# Reshaping an antibody Fv against a sigma-70 region 4 domain

## What surface does the binder cover?

The target is a sigma-70 region 4 domain-containing protein from Sphingomonadales. The binder, an antibody Fv with a heavy and a light chain, covers a face built from helices and the loop between them, where greasy side chains lie among charged ones. Structures and outcomes alike are computed here; no assay has tested any of them. Numbering runs sequentially along each chain shown.

Target sequence: MEAALLALPRLTREVFLAHRIDDLSYAEIAEVTGLSVRQIERRMADALYGLHSALQGRPLRRRWWWGWR

Starting design: VH: EVQLVESGGGLVQPGGSLRLSCAASGFTFSNAKMNWVRQAPGKGLEWVGFIENKANGETTEYSTSVKGRFTISRDNSKNTLYLQMNSLRAEDTAVYYCARDYRIGNSVFWGQGTLVTVSS VL: DIQMTQSPSSLSASVGDRVTITCRASSSISSLHWYQQKPGKAPKLLIYDASDLASGVPSRFSGSGSGTDYTLTISSLQPEDFATYYCQQRSNGPWTFGQGTKLEIK

A model of the two together, with the target as the first chain:
């Protein structure tokens, strides 16, 4: 799991973690990054596809994020 | 507009206690990781500690210089961050800033600071 | 604990000069920020994530570097740029600051 996250482009990974781990809305992410909501949606889709490929289709579990740094 | 306003600073004797507040507005406070940073007169910036956002359990971490004496807390219903300072020492004299940080982007935002003077 | 060492500690320069300040981490870091601070004011974020310009910061400021070695550059110094500059890293949550670089008018 950690390796799959590190394989993502930095901004794509950071958008994903900000939304999924830190509960930031797309509007909050847009405000601090200057990205449009559409660009954020694209980054989220890219992250999910990359993680899905690395995890062989296994669903993500929020619980394993608790130790992530 | 994001705003952070620190208050509660003042003059206190060594060994005393003081509680600082940081009132937040313009963002969803419960989503923000919050930091305390201090700056002694004429010196550099020193990280004091943080408290995590609600999603990450509001856990705290402290610098070794304050651990055991300072406690960071938050009240998300009042959009307020706190720093309880006990067993104060002369070296704790500083301007204390609260700062917001998200994981991403141009997200670091600082208050204007409040001065704490610990003097016998 | 990651130590951040800035160089130089102080610097004198003239308006129009190109100025470079370096920051070295004791071990590899993934996120580095640069701040400007004027007397009596809170630090102002200039550069986040090594090279990204914060909102409203003039383009004469730039940042570069990765791993342990990072650089802030001011391409043509202006009168308002005389200040103290700090680098800051985040590793696993705790922040560490460099000791500062005071930029003075020559």
């Amino acid at each position: 799991m950690e390796a799959a996250l590190l394989a993502l482009p930095r901004l794509t990974r950071e958008v994903f973690l900000a939304h999924r781990i830190d509960d930031l809305s797309y509007a909050e992410i847009a405000e601090v990054t200057g990205l449009s909501v559409r660009q954020i949606e694209r980054r989220m889709a890219d992250a999910l596809y990359g993680l899905h490929s690395a995890l062989q289709g296994r669903p993500l579990r929020r619980r394993w994020w608790w130790g992530w740094r | 507009e994001v705003q952070l306003v620190e208050s509660g600073g003042g003059l206190v004797q060594p060994g005393g206690s003081l509680r600082l507040s940081c009132a937040a507005s313009g963002f969803t406070f419960s989503n923000a990781k919050m930091n305390w940073v201090r700056q002694a007169p004429g010196k550099g910036l020193e990280w004091v500690g943080f408290i995590e956002n609600k999603a990450n359990g509001e856990t705290t971490e402290y610098s070794t210089s304050v651990k055991g004496r300072f406690t960071i807390s938050r009240d998300n219903s009042k959009n307020t961050l706190y720093l309880q300072m006990n067993s104060l020492r002369a070296e704790d004299t500083a301007v204390y800033y609260c700062a917001r940080d998200y994981r991403i982007g141009n997200s670091v935002f600082w208050g204007q600071g409040t001065l704490v003077t610990v003097s016998s | 604990d990651i130590q951040m060492t800035q160089s130089p500690s102080s610097l004198s320069a003239s308006v129009g000069d190109r100025v470079t300040i370096t920051c070295r981490a004791s071990s590899s870091i993934s996120s580095l920020h640069w701040y400007q601070q004027k007397p009596g004011k809170a630090p102002k974020l200039l550069i986040y994530d090594a090279s990204d310009l914060a909102s409203g910061v003039p383009s004469r400021f730039s940042g570069s570097g990765s791993g342990t070695d990072y650089t802030l550059t001011i391409s043509s110094l202006q009168p308002e740029d005389f200040a103290t500059y700090y680098c800051q890293q985040r590793s696993n949550g705790p922040w560490t600051f460099g000791q500062g670089t005071k930029l003075e008018i020559k």

On the target, Val15, Ala18, Leu24 and Val32 offer greasy contacts, Glu14, Asp22, Asp23 and Glu28 are acidic, and Arg10 is basic. In the starting design, heavy Ile104 packs among Glu14, Val15, Ala18 and Thr33, while light Asp49 pairs with Arg10. The starting design is the first incumbent, meaning the best design so far, and each mutant is compared with the incumbent of its moment.

## Heavy Y102I / light Y48H

What happens when heavy Tyr102 becomes isoleucine and light Tyr48 becomes histidine? The heavy tyrosine, in CDR-H3, packs on the target's Leu24 and Val32. The light one, in the framework, has no steady contact with the target.

Prediction: the pair is strongly damaging, and the incumbent stays. The model settles on no reliable binding arrangement, so new contacts can't be read. One inference is that isoleucine, though greasy, lacks the aromatic ring that covers Leu24 and Val32, but the light-chain edit can't be ruled out as a cause.

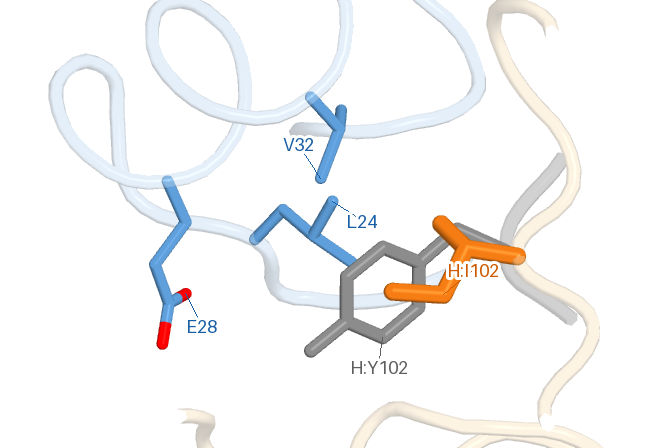
Close-up of heavy Y102I, with the old side chain gray, the new one orange, and the target's Leu24, Glu28 and Val32 blue. Each close-up shows one of several predicted models, with close polar atoms joined by dashes; a bond that most other predictions lack is treated as absent in the text.

## Heavy N31Y/N56E

Can two heavy-chain asparagines give way to a tyrosine and a glutamate? Asn31, in CDR-H1, hydrogen-bonds through its side chain to the backbone of Asp23 and to Glu28, and packs on Leu24. Asn56, in CDR-H2, hydrogen-bonds to Asp22.

Prediction: the effect is strongly negative, and the incumbent is unchanged. Again no dependable pose emerges. Glutamate probably suits a place beside Asp22 poorly, since both are negatively charged, but the two edits came together and the blame can't be divided.

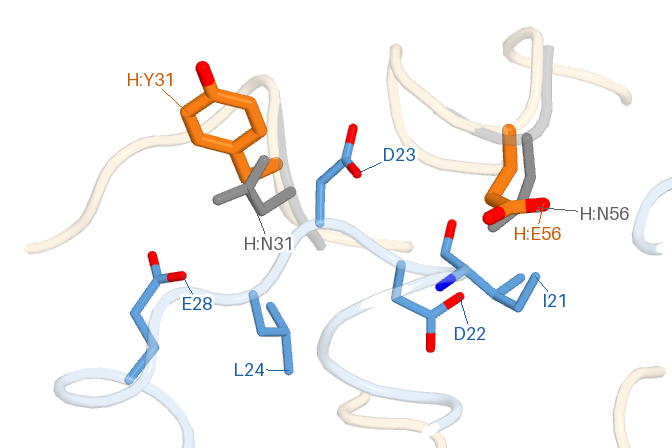
Close-up of heavy N31Y/N56E laid onto the earlier design's pose, with the target's Ile21, Asp22, Asp23, Leu24 and Glu28.

## Heavy A55M/R103Y

Would a larger side chain at heavy position 55 and an aromatic one at 103 serve the interface? Ala55, in CDR-H2, packs on Asp23. Arg103, in CDR-H3, forms a salt bridge with Asp22 and packs on Leu17.

Prediction: this mutant is severely harmful and is not carried forward. Its placement on the target is too uncertain to interpret. Tyrosine has no positive charge to offer Asp22, which is a likely part of the problem, though A55M may contribute as well.

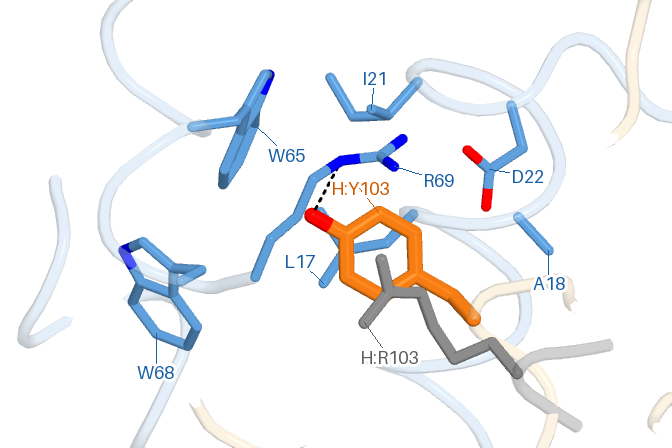
Close-up of heavy R103Y, with the target's Leu17, Ala18, Ile21, Asp22, Trp65, Trp68 and Arg69.

## Heavy N56A

What does heavy Asn56 contribute by itself? Here it alone changes, to alanine, in the incumbent where its side chain hydrogen-bonds to Asp22.

Prediction: the lone edit is very damaging, and the incumbent holds. The model offers no trustworthy pose. Alanine's side chain can't hydrogen-bond, so the lost polar contact with Asp22 is a plausible reason, although one such bond seems a small cause for so large an effect.

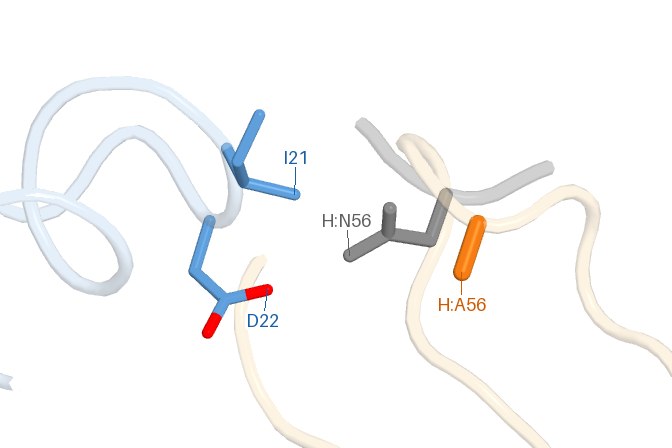
Close-up of heavy N56A, with the target's Ile21 and Asp22.

## Heavy G105M

Is there room for a side chain at heavy position 105? Gly105, in CDR-H3, only grazes the target's Val32 and Thr33. The edit puts a long, flexible methionine there.

Prediction: the edit is helpful, and this mutant becomes the incumbent. Met105 packs on Arg10, and its backbone hydrogen-bonds to Glu14. Nearby, heavy Arg103 now packs on Ile21 and light Tyr48 on Arg10, while heavy Asn53 loses its bond to the backbone of Asp22 and heavy Asn106 its backbone pairing with Val32. The likely gain is contact area that glycine, with no side chain, can't supply.

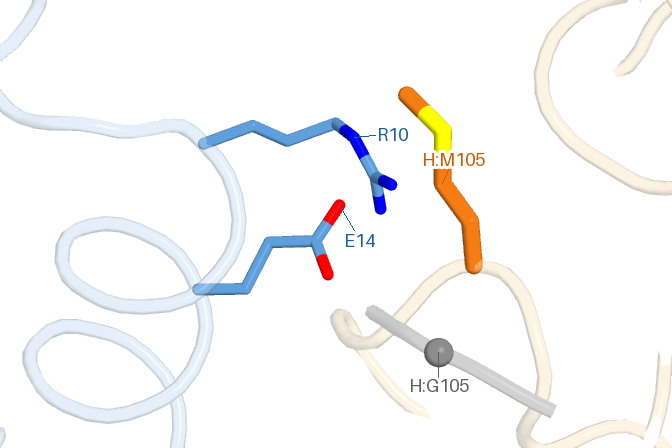
Close-up of heavy G105M, the old binder laid onto the new pose, with the target's Arg10 and Glu14.

## Heavy R103K/F109L

Can one positive residue stand in for another at heavy 103, while Phe109 becomes leucine? Arg103 forms a salt bridge with Asp22 and packs on Leu17, Ile21 and Asp22. Phe109, also in CDR-H3, has no steady contact with the target.

Prediction: the combined effect is positive, and the mutant is the new incumbent. Lys103 keeps the salt bridge with Asp22 and packs on Trp68. The pose shifts: heavy Arg100 gains a salt bridge with Glu31, heavy Val2 packs on Glu31, and the backbone of heavy Thr28 hydrogen-bonds to Glu28. In exchange, heavy Asn56 loses its bond to Asp22 and Met105 its packing on Arg10. Keeping a positive charge near Asp22 probably makes the swap at 103 acceptable, but nothing shows which edit brings the benefit.

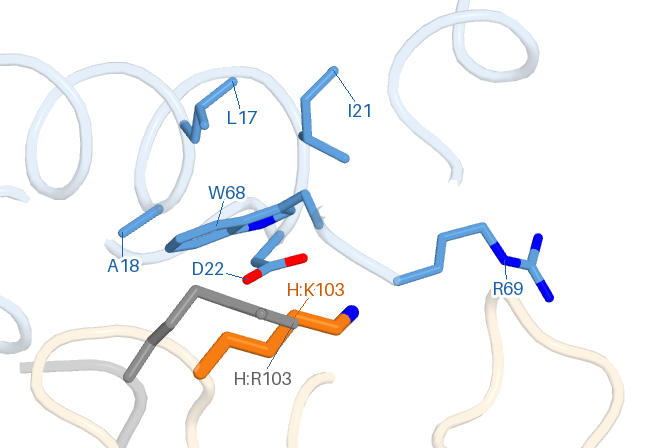
Close-up of heavy R103K, with the target's Leu17, Ala18, Ile21, Asp22, Trp68 and Arg69.

## Heavy K103L

Does heavy 103 need its charge, or would a greasy side chain do? Lys103 pairs with Asp22 and packs on Trp68. The edit makes it leucine.

Prediction: the edit is strongly harmful, so the incumbent remains. Leu103 isn't short of neighbors: it packs on Leu17, Ile21, Asp22 and Arg69, and its backbone hydrogen-bonds to Asp22. But the pose shifts, and the contacts of heavy Arg100 and Val2 with Glu31 disappear. The likely reason is that leucine can't replace lysine's charge, however well it packs.

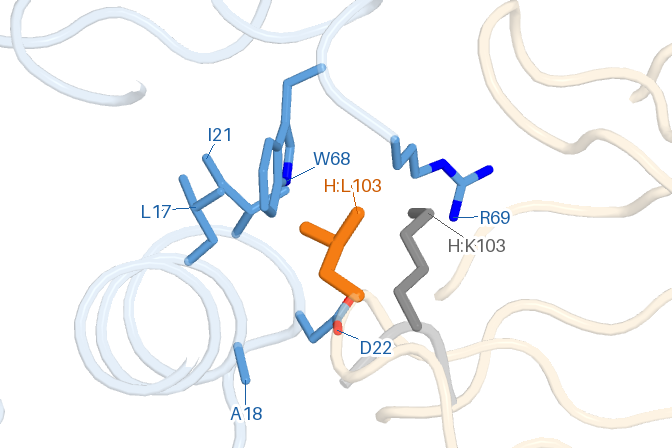
Close-up of heavy K103L, with the target's Leu17, Ala18, Ile21, Asp22, Trp68 and Arg69.

## Heavy Y102R

Could heavy Tyr102 be exchanged for arginine, given the acidic residues nearby? In the incumbent the tyrosine packs on Leu24 and Val32.

Prediction: the mutant is severely damaging and is set aside. No reliable pose is available to show where Arg102 goes. As an inference, a charged side chain is a poor substitute for an aromatic ring against two greasy residues. Here the position is tested alone, which strengthens the case that the tyrosine matters.

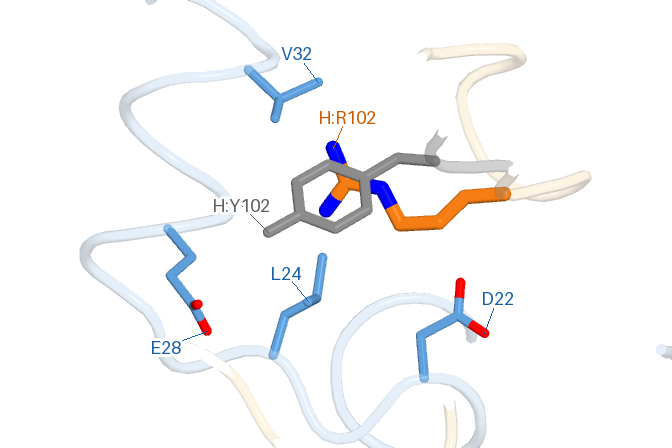
Close-up of heavy Y102R, with the target's Asp22, Leu24, Glu28 and Val32.

## Heavy S107N

Is a slightly larger polar side chain welcome at heavy 107? Ser107, near the end of CDR-H3, packs on Val32, and the edit makes it asparagine.

Prediction: the effect is plainly negative, and the incumbent stays. Asn107 still packs on Val32, so the change shows up elsewhere. Heavy Arg100 and Val2 lose Glu31, and Met105 loses Leu11, while heavy Asn31, Asn53 and Ala55 gain contacts with Glu28, Asp22 and Asp23. Asparagine's extra bulk may disturb the fit, but the contacts don't settle the matter.

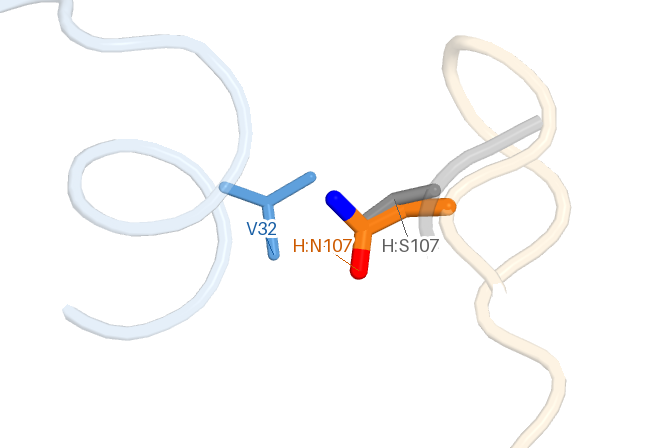
Close-up of heavy S107N, with the target's Val32.

## Heavy I104S

What if the greasy residue at heavy 104 turns small and polar? Ile104, in CDR-H3, packs on Glu14, Val15, Ala18, Val32 and Thr33. The edit is to serine.

Prediction: the edit is very harmful, and the incumbent is kept. The model finds no convincing pose. Serine is smaller and more polar than isoleucine, so it probably can't fill the same greasy contact.

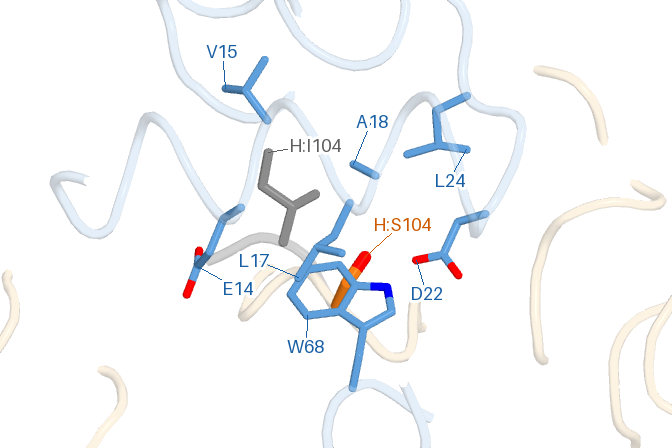
Close-up of heavy I104S laid onto the earlier design's pose, with the target's Glu14, Val15, Leu17, Ala18, Asp22, Leu24 and Trp68.

## Heavy F27N/K103L

How does leucine at heavy 103 fare when Phe27 also becomes asparagine? Phe27, in CDR-H1, makes only faint contact with Glu28. Lys103 has its salt bridge with Asp22 and its packing on Trp68.

Prediction: the pair is strongly damaging and is not adopted. No dependable pose results. K103L is already strongly harmful alone, so loss of the lysine's charge probably accounts for much of this; what F27N adds remains unknown.

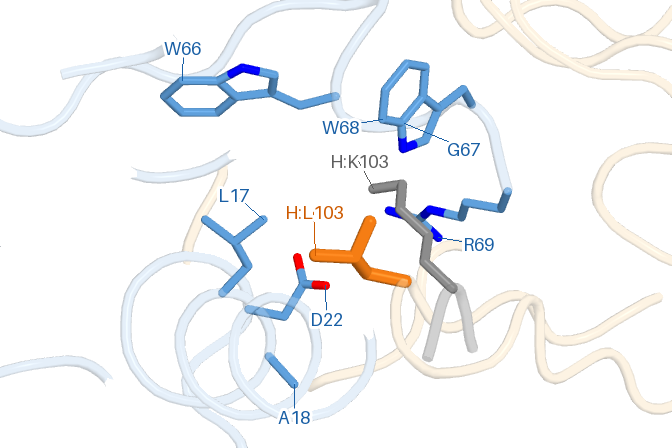
Close-up of heavy K103L, with the target's Leu17, Ala18, Asp22, Trp66, Gly67, Trp68 and Arg69.

## Heavy M105E

Would an acidic side chain work at heavy 105? Met105 now packs on Leu11 and Thr33, and its backbone hydrogen-bonds to Glu14. The edit makes it glutamate.

Prediction: the effect is clearly negative, and the incumbent stands. Glu105 sits close to Glu14, a residue of like charge, and the methionine's contacts are gone. The pose shifts too, bringing heavy Glu52 near Asp22. Repulsion between negative charges is the likely reason.

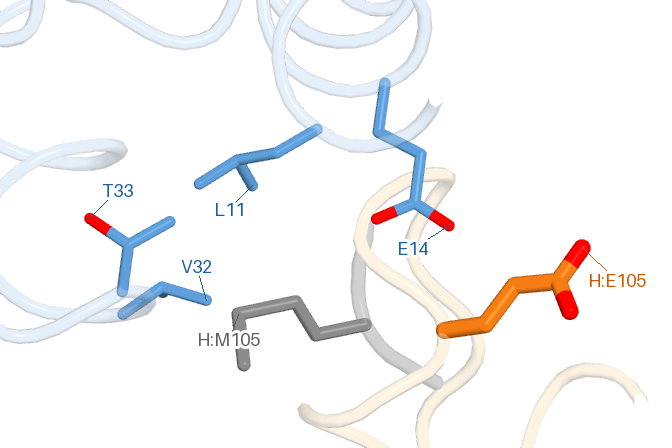
Close-up of heavy M105E, with the target's Leu11, Glu14, Val32 and Thr33.

## Heavy D101E

Does lengthening an acidic side chain by one carbon group matter where there is no steady contact? Asp101, in CDR-H3, has none, and the edit to glutamate keeps its charge.

Prediction: the edit is advantageous, and the mutant becomes the incumbent. Glu101 merely brushes Trp66, while Lys103 loses its packing on Trp68 and Met105 its packing on Leu11. These contacts don't explain the gain.

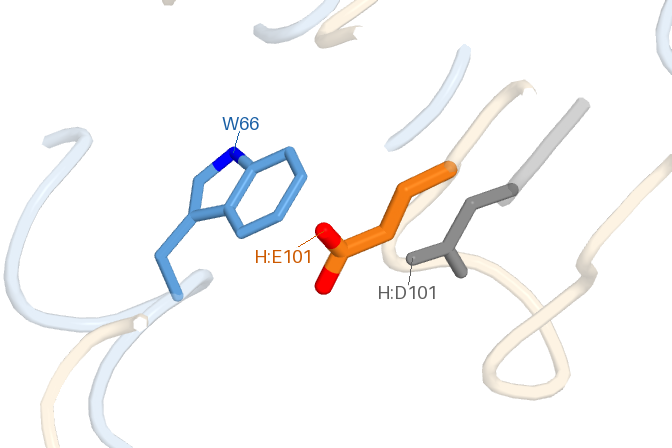
Close-up of heavy D101E, with the target's Trp66.

## Heavy K103T / light D49N

Can the interface spare a charge on each chain? Heavy Lys103 now packs on Trp65 and Trp66, and its side chain hydrogen-bonds to the backbone of Trp68. Light Asp49, in CDR-L2, forms a salt bridge with Arg10 and packs on Arg69. They become threonine and asparagine.

Prediction: together the edits are severely harmful, and the incumbent remains. Thr103 keeps only a backbone hydrogen bond, to Asp22, and Asn49 just skims Glu14. The pose shifts, and heavy Ile104 trades Val15 and Thr33 for Leu17 and Ile21. Both replacements are uncharged, which probably hurts, but their shares can't be separated.

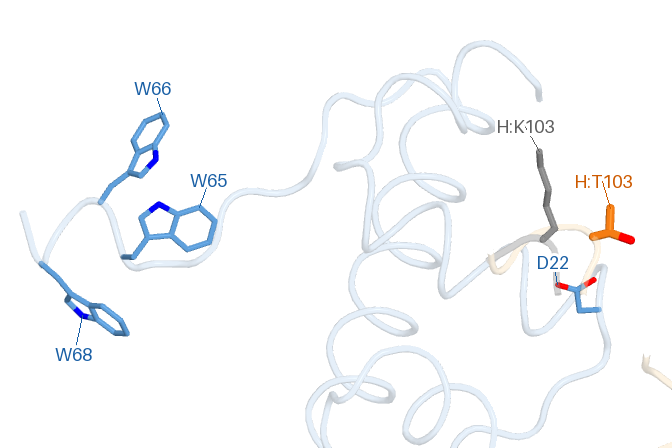
Close-up of heavy K103T, with the target's Asp22, Trp65, Trp66 and Trp68.

## Light D49K

What if light Asp49 reverses its charge? In the incumbent it pairs with Arg10 and packs on Arg69, and the edit makes it lysine.

Prediction: the edit is strongly damaging, and the incumbent is retained. Lys49 finds a new partner in Glu14, but the pose shifts, and heavy Ile104 again loses Val15 and Thr33. A positive side chain can't pair with Arg10, and the new salt bridge apparently doesn't make up for that.

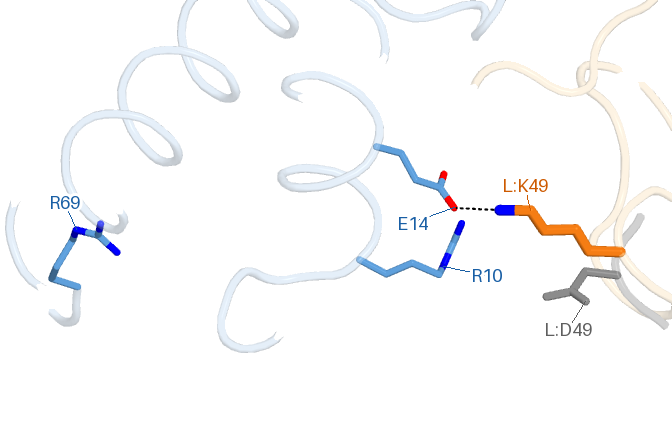
Close-up of light D49K, with the target's Arg10, Glu14 and Arg69.

## Which design stands at the end?

The overall best is the mutant that carries heavy G105M, R103K/F109L and D101E together. It is predicted to be far better than the starting design, with a confidently modelled interface.

Final design: VH: EVQLVESGGGLVQPGGSLRLSCAASGFTFSNAKMNWVRQAPGKGLEWVGFIENKANGETTEYSTSVKGRFTISRDNSKNTLYLQMNSLRAEDTAVYYCAREYKIMNSVLWGQGTLVTVSS VL: DIQMTQSPSSLSASVGDRVTITCRASSSISSLHWYQQKPGKAPKLLIYDASDLASGVPSRFSGSGSGTDYTLTISSLQPEDFATYYCQQRSNGPWTFGQGTKLEIK

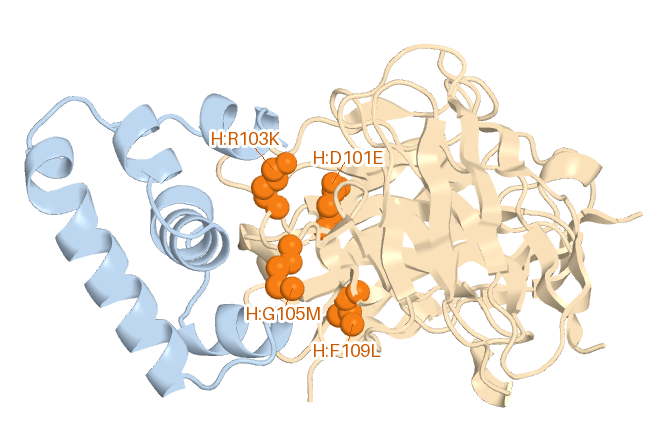
The whole final complex, with the target pale blue, the binder pale orange, and the side chains that differ from the start as orange spheres.

## What does this target want from a binder?

The predictions favor a greasy center in CDR-H3. Heavy 104 wants a bulky greasy side chain against Val15 and Ala18, and serine fails there. Heavy 102 wants an aromatic ring on Leu24 and Val32: arginine fails alone, and isoleucine fails in a pair. Heavy 105 favors methionine over both glycine and glutamate, and an acid near Glu14 is best avoided.

Charge matters around that center. Heavy 103 favors a long, positive side chain. Leucine fails alone, while tyrosine and threonine fail in combinations. Lysine is at least compatible with a better design, whether beside Asp22 or, as in the final pose, against Trp65 and Trp66. Light 49 favors an acid facing Arg10: lysine fails alone, and asparagine fails alongside K103T.

At the edges, heavy 56 favors asparagine, which hydrogen-bonds to Asp22 at the start and to Arg62 at the end; alanine fails there alone. Heavy 107 prefers compact serine to asparagine. Heavy Asn31 keeps its bond to the backbone of Asp23 in the final design, but its importance is untested alone. The benefit of D101E, and the separate shares of R103K and F109L, remain unexplained.